# Mutating a minibinder against a DUF5615 family PIN-like protein

Target, from a Nitrospirota bacterium: MRFLVDENLPFSLTQLLREFNHDVFDVADSSLRGSPDERLWKLSARESRVIITKDLDFPFPHISPYPPGLILIRVPDFFTGEQITRLFSKALKTMNLEDLKGQIIVVSPGQIRFRPLQSK

Starting binder, 68 residues: QAELTPEERIEAEALADAREYYRRRGKSPAYHDPSKPPVFDDLEEMLAGSREYDEVYERFVRERRARQ

Co-folded model of the target and the binder:
């Protein structure tokens, strides 16, 4: 599966995804560092990458075409990168990666919220 | 069973507190199974619920840490 990992997420999350043979575009380790979220949305749609971010304001429902999926990671600000990556790893074990397509998913400690990314 | 780190214990306790918080208020905002139908018809409502959960959980984590 192809992913785009926003710059506010730990590199250990990118490493986890690559260990499972996913194609990861890591914004923090690229020339697109500091890019506006809208640009990353359009890039992800163009390159068919599921977006992973901490920003609840990331969705752009008025901008088509959509990325294949969006994962929002919500943790307290004092969570370490290890805690974030552990949370994400547990969430991946409870869901089928094919079910990510077309979905917006919010991953929080002890809770997952989901909904179709396209709403009409 | 492996012994929880202090951080993991606080996380587990705060999770239990958050679940009890919503149980007492008759709310069931937690959906841990992606095969369940979406609860939210509206993106803004979903995001507002997530912001509330963030505040509730974070508050309980801070309270538990203060007892340490």
């Amino acid at each position: 599966m192809r992913f785009l990992v926003d710059e506010n997420l730990p590199f250990s999350l990118t490493q986890l995804l690559r260990e499972f043979n996913h194609d990861v575009f890591d914004v923090a380790d690229s020339s697109l560092r500091g890019s506006p979220d809208e640009r990353l949305w359009k890039l992800s749609a163009r390159e068919s990458r599921v977006i992973i971010t901490k920003d609840l304001d990331f969705p752009f429902p008025h901008i088509s075409p959509y990325p294949p999926g969006l994962i929002l990671i919500r943790v307290p600000d004092f969570f370490t990168g290890e805690q974030i990556t552990r949370l994400f790893s547990k969430a991946l074990k409870t869901m089928n990666l094919e079910d990510l397509k077309g979905q917006i998913i919010v991953v929080s400690p002890g809770q997952i919220r989901f909904r179709p990314l396209q709403s009409k | 069973q492996a012994e929880l780190t202090p951080e993991e214990r606080i996380e587990a306790e705060a999770l239990a507190d958050a679940r009890e918080y919503y149980r007492r208020r008759g709310k069931s905002p937690a959906y841990h199974d992606p095969s369940k139908p979406p609860v939210f018809d509206d993106l803004e409502e979903m995001l507002a619920g997530s912001r509330e959960y963030d505040e509730v959980y974070e508050r309980f984590v801070r309270e538990r840490r203060a007892r340490q």

The target site combined strand residues, including Arg74, Ile104, Val106, Arg113 and Arg115, with loops carrying Leu56, Asp57, Phe78, Phe79, Pro109 and Gly110, and helical Gln83 and Arg86. The binder met it through two helices and the intervening loop. All structures and outcomes here came from a model's predictions, not from experiments. Each step mutated the running best binder and was compared with it.

## Step 1

Glutamine in place of Lys36 and glutamate in place of Arg65 left predicted binding about the same. Loop position 36 had no lasting target contact either way. In helix 2, Glu65 only grazed target Phe78, where arginine had rested, suggesting that contact mattered little. The starting design stayed.

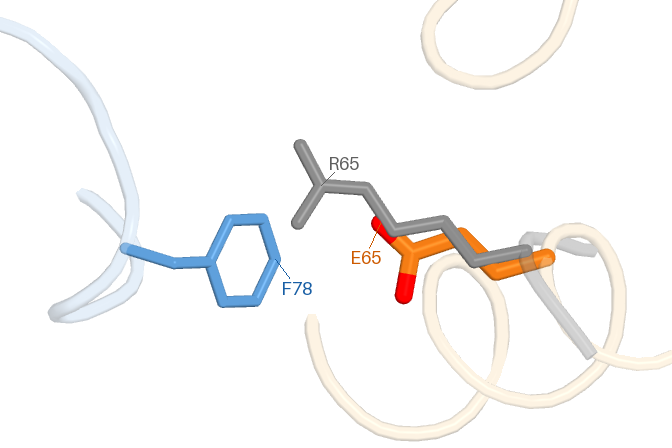
Glutamate in place of Arg65 near target Phe78, with the old side chain gray, the new one orange and target residues blue. Only one of the repeated predictions is pictured each time, with dashes for its possible hydrogen bonds; some don't hold up in repeat predictions, and the text doesn't count them.

## Step 2

Glutamine in place of Ser50, in helix 2, made no clear difference in silico. The longer side chain settled against target Leu56, Arg74, Val106 and Arg113, hydrogen bonding to Ser108 and Arg113. Binder Gly49 lost its backbone hydrogen bond to that arginine, perhaps offsetting the gain. The mutation was not kept.

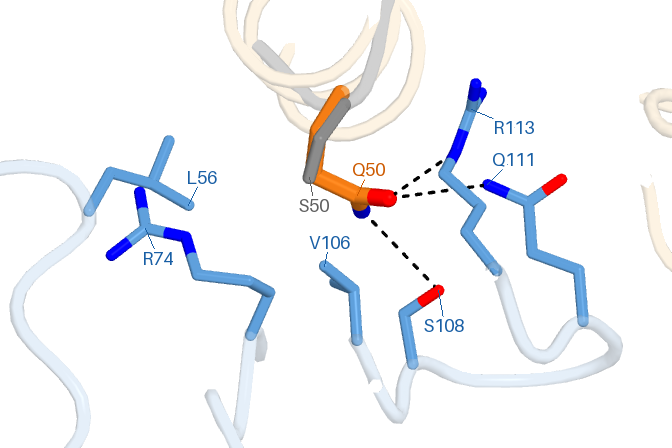
Glutamine in place of Ser50, among target Leu56, Arg74, Val106, Ser108 and Arg113.

## Step 3

With leucine in place of Tyr31 and aspartate in place of Leu43, the design was predicted to bind far worse. The model could not place it reliably. Loop residue Tyr31 had only brushed the target, while Leu43 in helix 2 had lain against target Pro61 and Arg115. Exchanging that hydrophobic contact for a charge was a plausible, unisolated cause.

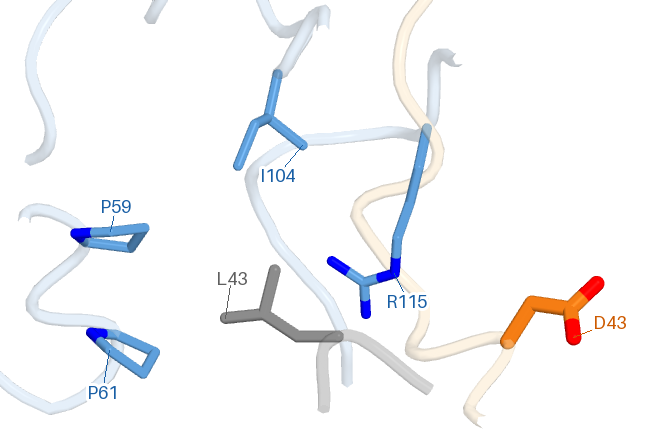
Aspartate in place of Leu43, overlaid on the earlier pose beside target Pro59, Pro61, Ile104 and Arg115.

## Step 4

Phenylalanine in place of Tyr31, tyrosine in place of Lys36, glutamate in place of Ser50 and lysine in place of Tyr53 underperformed badly in silico. No trustworthy pose emerged. Of these residues, Tyr53 in helix 2 had contributed most, covering target Ser108 and Gln111 and hydrogen bonding to the Pro109 backbone. Its loss may have dominated.

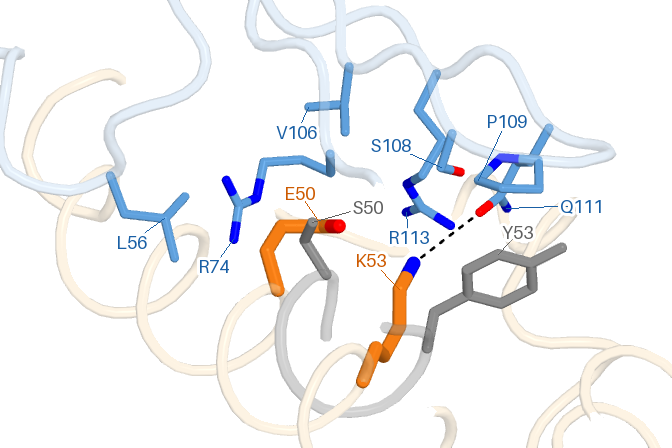
Lysine in place of Tyr53 and glutamate in place of Ser50, near target Arg74, Ser108, Pro109 and Gln111.

## Step 5

Isoleucine in place of Leu15, in helix 1, was predicted to bind better. Leucine had met target Gly110, whereas isoleucine also reached Pro109. Branching closer to the backbone apparently suited this turn. Binder Arg19 also gained a hydrogen bond to the target's Gly110 backbone. This became the running best.

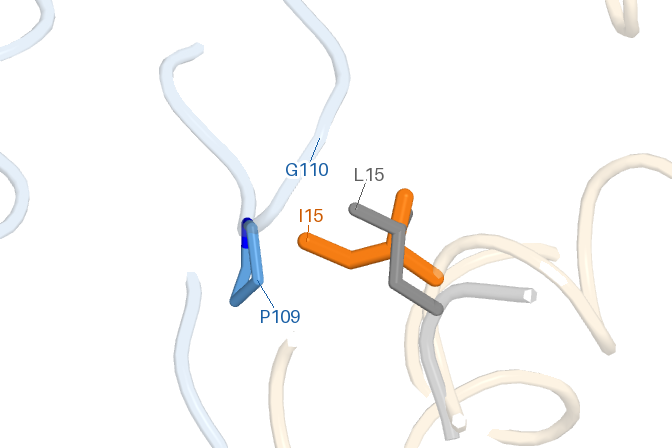
Isoleucine in place of Leu15, beside target Pro109 and Gly110.

## Step 6

Phenylalanine in place of His32, tyrosine in place of Phe40, serine in place of Asp42 and glutamine in place of Ser50 together outperformed the running best in silico. In the loop, Phe32 newly contacted target Gly110 and Gln111, Tyr40 added a hydrogen bond to target Arg113, and position 42 stayed peripheral. Gln50 hydrogen bonded to target Ser108, Gln111 and Arg113, but had been neutral alone in step 2, so credit belonged to the set. All four were carried forward.

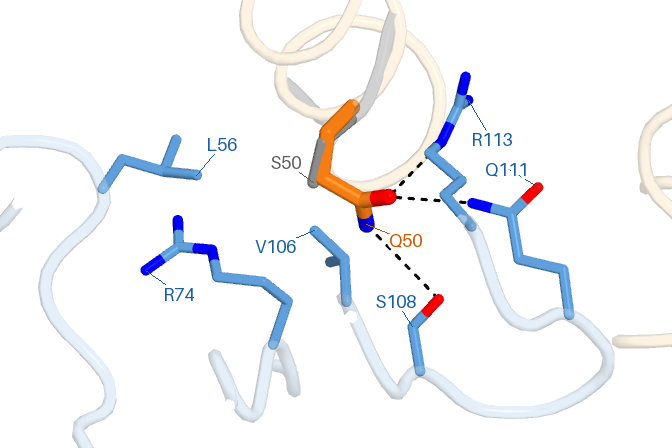
Glutamine in place of Ser50, with target Leu56, Arg74, Ser108, Gln111 and Arg113.

## Step 7

Serine in place of Glu7 and alanine in place of Leu43 made binding less likely, by the model. Ser7 in helix 1 retained a hydrogen bond to target Gln83 but less surface contact. Alanine was probably too short to replace leucine against target Pro59 and Ile104. Binder Arg51 also lost its salt bridge to target Asp57.

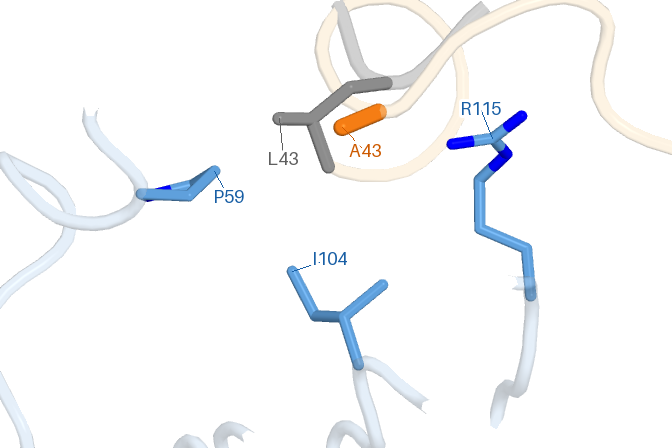
Alanine in place of Leu43, near target Pro59, Ile104 and Arg115.

## Step 8

Predicted binding held roughly steady with leucine in place of Glu11. This helix 1 position still touched target Phe79 but gave up a hydrogen bond to Gln83 and a salt bridge with Arg86. Those polar links appeared dispensable, or hydrophobic contact compensated. Glu11 was retained.

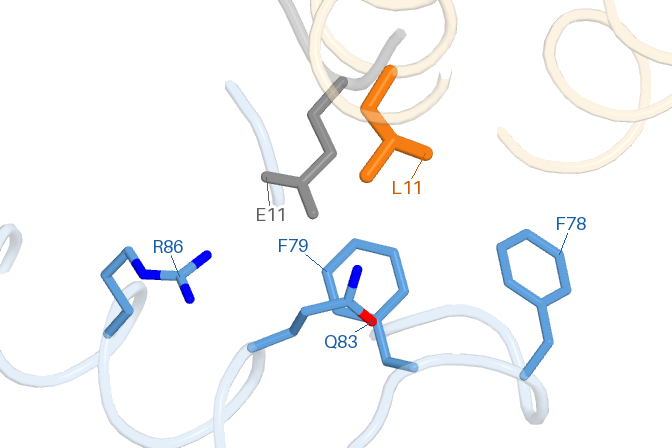
Leucine in place of Glu11, facing target Phe79, Gln83 and Arg86.

## Step 9

Arginine in place of Glu11 and leucine in place of Gln50 left the design far less likely to bind, by the model. Its placement became uncertain. Arginine would bring positive charge toward target Arg86, and leucine could not reproduce glutamine's side-chain hydrogen bonds. Either could have contributed.

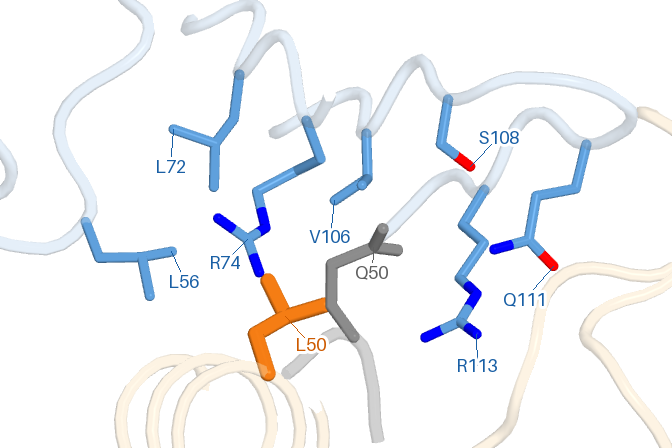
Leucine in place of Gln50, near target Leu56, Arg74, Ser108, Gln111 and Arg113.

## Step 10

Leucine in place of Ile15 and tyrosine in place of Phe32 underperformed in silico. Reverting position 15 lost the contact with target Pro109, consistent with step 5. Tyr32 also left target Gly110 and Gln111, so the cost could not be assigned to either mutation.

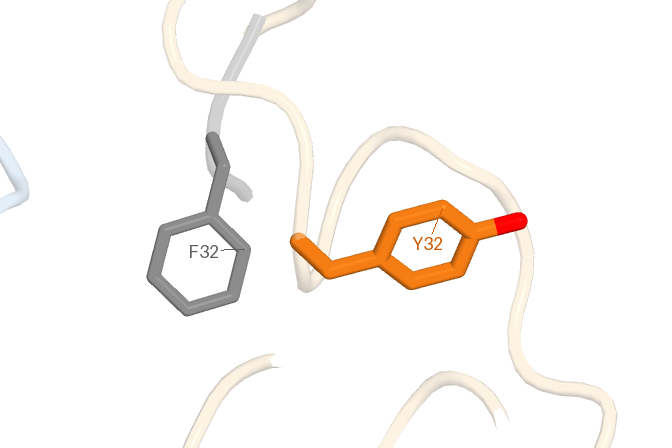
Tyrosine in place of Phe32, with the old binder overlaid on the new pose and no target residue near enough to draw.

## Step 11

Aspartate in place of both Tyr31 and Ser42, phenylalanine in place of Leu47 and alanine in place of Gln50 were predicted to worsen binding. Asp31 traded contact with target Arg113 for a backbone hydrogen bond to Gln111, and Asp42 stayed marginal. Phe47 in helix 2 reached target Leu56, Pro59 and Leu72, but Ala50 lost glutamine's hydrogen bonds and most of its packing. Those losses, with the broken salt bridge from binder Arg51, may have outweighed the added hydrophobic contact.

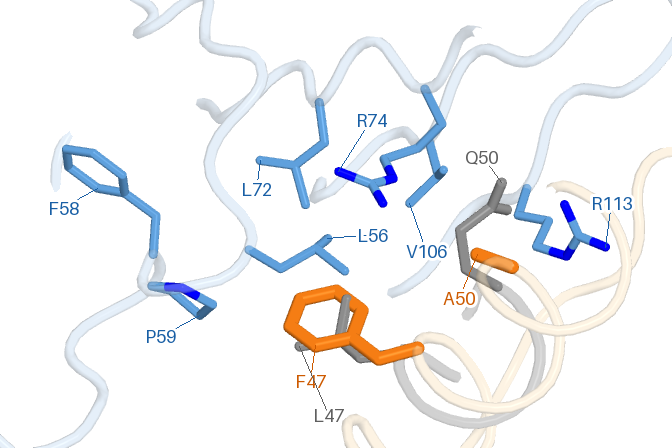
Alanine in place of Gln50 and phenylalanine in place of Leu47, near target Leu56, Pro59, Leu72 and Arg113.

## Step 12

Aspartate in place of Gly49 and arginine in place of Glu55 made binding more likely, by the model. Neither new helix 2 residue held a lasting target contact. Gly49's backbone hydrogen bond to target Arg113 disappeared, while binder Tyr40 gained one to target Arg115. The contacts did not clearly explain the gain, though replacing flexible glycine may have steadied the helix. Both mutations entered the running best.

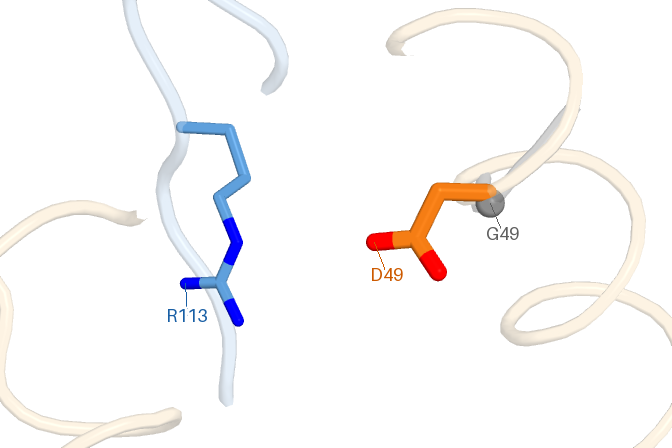
Aspartate in place of Gly49, near target Arg113.

## Step 13

Asparagine in place of Arg51 and arginine in place of Tyr53 were predicted to bind far worse. Asn51 lost the salt bridge with target Asp57 and scarcely reached Leu56. Arg53 hydrogen bonded to target Gln111 but abandoned the Pro109 backbone and sat close to Arg113, where like charges probably repelled. As in step 4, a basic residue at 53 accompanied a large drop.

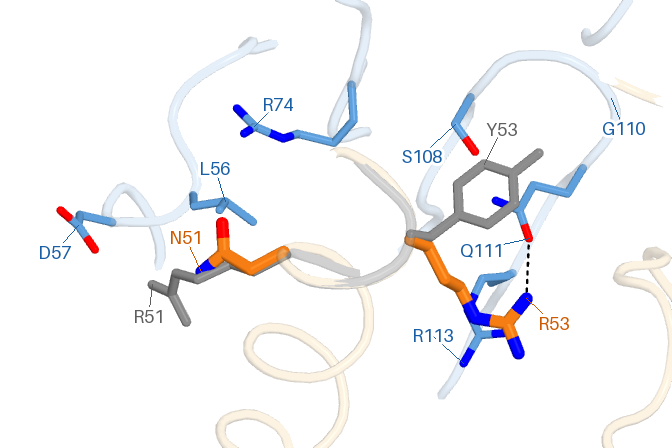
Arginine in place of Tyr53 and asparagine in place of Arg51, near target Leu56, Asp57, Gln111 and Arg113.

## Step 14

Tryptophan in place of Glu11, glutamate in place of Arg19, alanine in place of Tyr31 and aspartate in place of Ser42 underperformed severely in silico. Trp11 lay against target Phe78, Phe79 and Gln83 without glutamate's polar links, a loss tolerated in step 8. Glu19 and Ala31 lost hydrogen bonds to target Gly110 and Arg113, respectively, while Asp42 remained peripheral. Those losses or tryptophan's bulk could have been responsible.

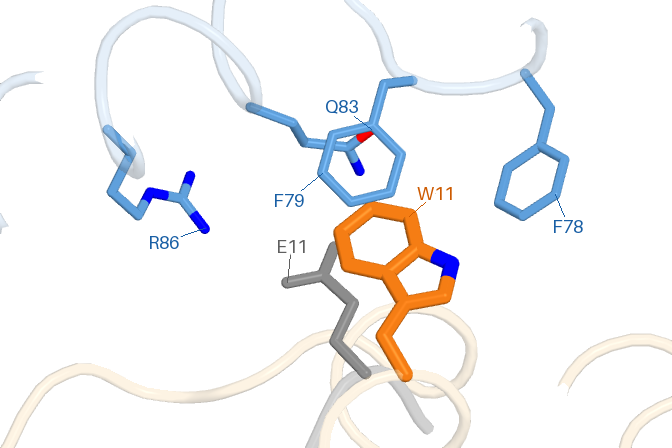
Tryptophan in place of Glu11, beside target Phe78, Phe79, Gln83 and Arg86.

## Step 15

Binding was predicted to be much worse with aspartate in place of Tyr31, tyrosine in place of Pro38, glutamate in place of Asp54 and tryptophan in place of Arg65. Glu54 in helix 2 preserved the salt bridge with target Arg74, and Tyr38 still met target Arg113. However, Asp31 lost the backbone hydrogen bond to that arginine, and Trp65 left target Phe78. Removing proline may have loosened the binder's loop, but no cause was isolated.

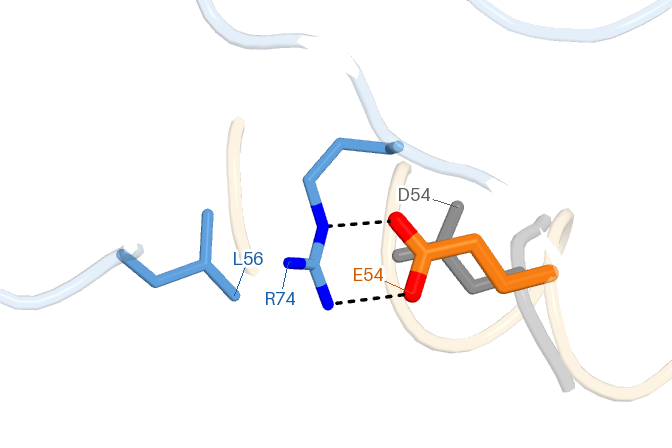
Glutamate in place of Asp54, beside target Leu56 and Arg74.

## Step 16

Threonine in place of Arg51 and leucine in place of Tyr57 lowered the modelled likelihood of binding. Thr51 could not form the salt bridge with target Asp57. Further along helix 2, Leu57 kept target Pro109 but lost Pro76 and Phe79, which the broader aromatic ring had spanned. Neither was kept.

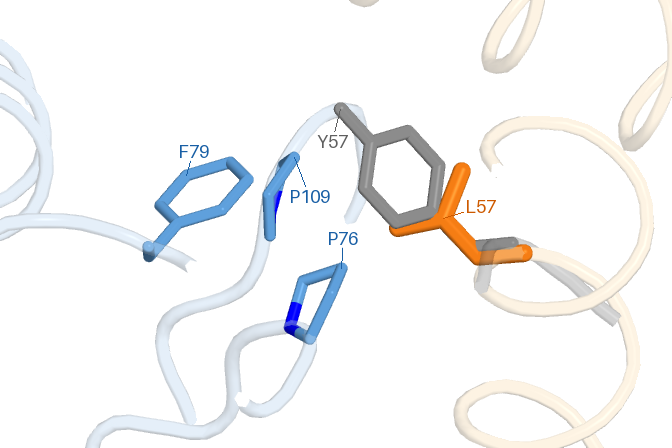
Leucine in place of Tyr57, near target Pro76, Phe79 and Pro109.

## The final design

The best design came from step 12: QAELTPEERIEAEAIADAREYYRRRGKSPAYFDPSKPPVYDSLEEMLADQREYDRVYERFVRERRARQ

It carried Ile15, Phe32, Tyr40, Ser42, Asp49, Gln50 and Arg55. It was predicted to bind far better than the start, with a confidently modelled interface.

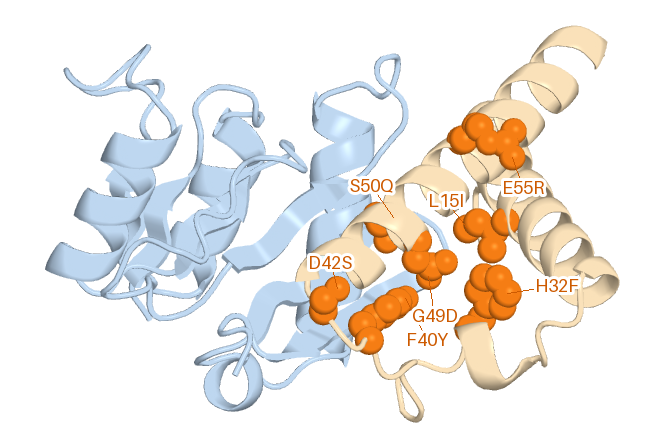
The final complex, with the target pale blue, the binder pale orange and side chains differing from the start as orange spheres.

## What the predictions favored

Binder helix 2 carried most of the interface. The predictions favored hydrophobic Leu43 against target Pro59 and Ile104, and retained Met46, never mutated, across the target strands. They favored tyrosines at 53 and 57 around target Pro109 and, in combination with loop mutations, a hydrogen-bonding glutamine at 50. Binder Arg51 and Asp54 complemented the charges of target Asp57 and Arg74.

In helix 1, isoleucine at 15, facing target Pro109 and Gly110, was the only gain traced to one mutation. Binder Arg19 held the backbone of that turn, while loop residues Tyr31, Pro38 and Tyr40 gathered around target Arg113.

The predictions disfavored designs with positive charge at 11 or 53, a small or acidic residue at 43, nonpolar residues at 50, or shorter side chains at 51 and 57. These mutations always came with others, so each individual warning remained an inference.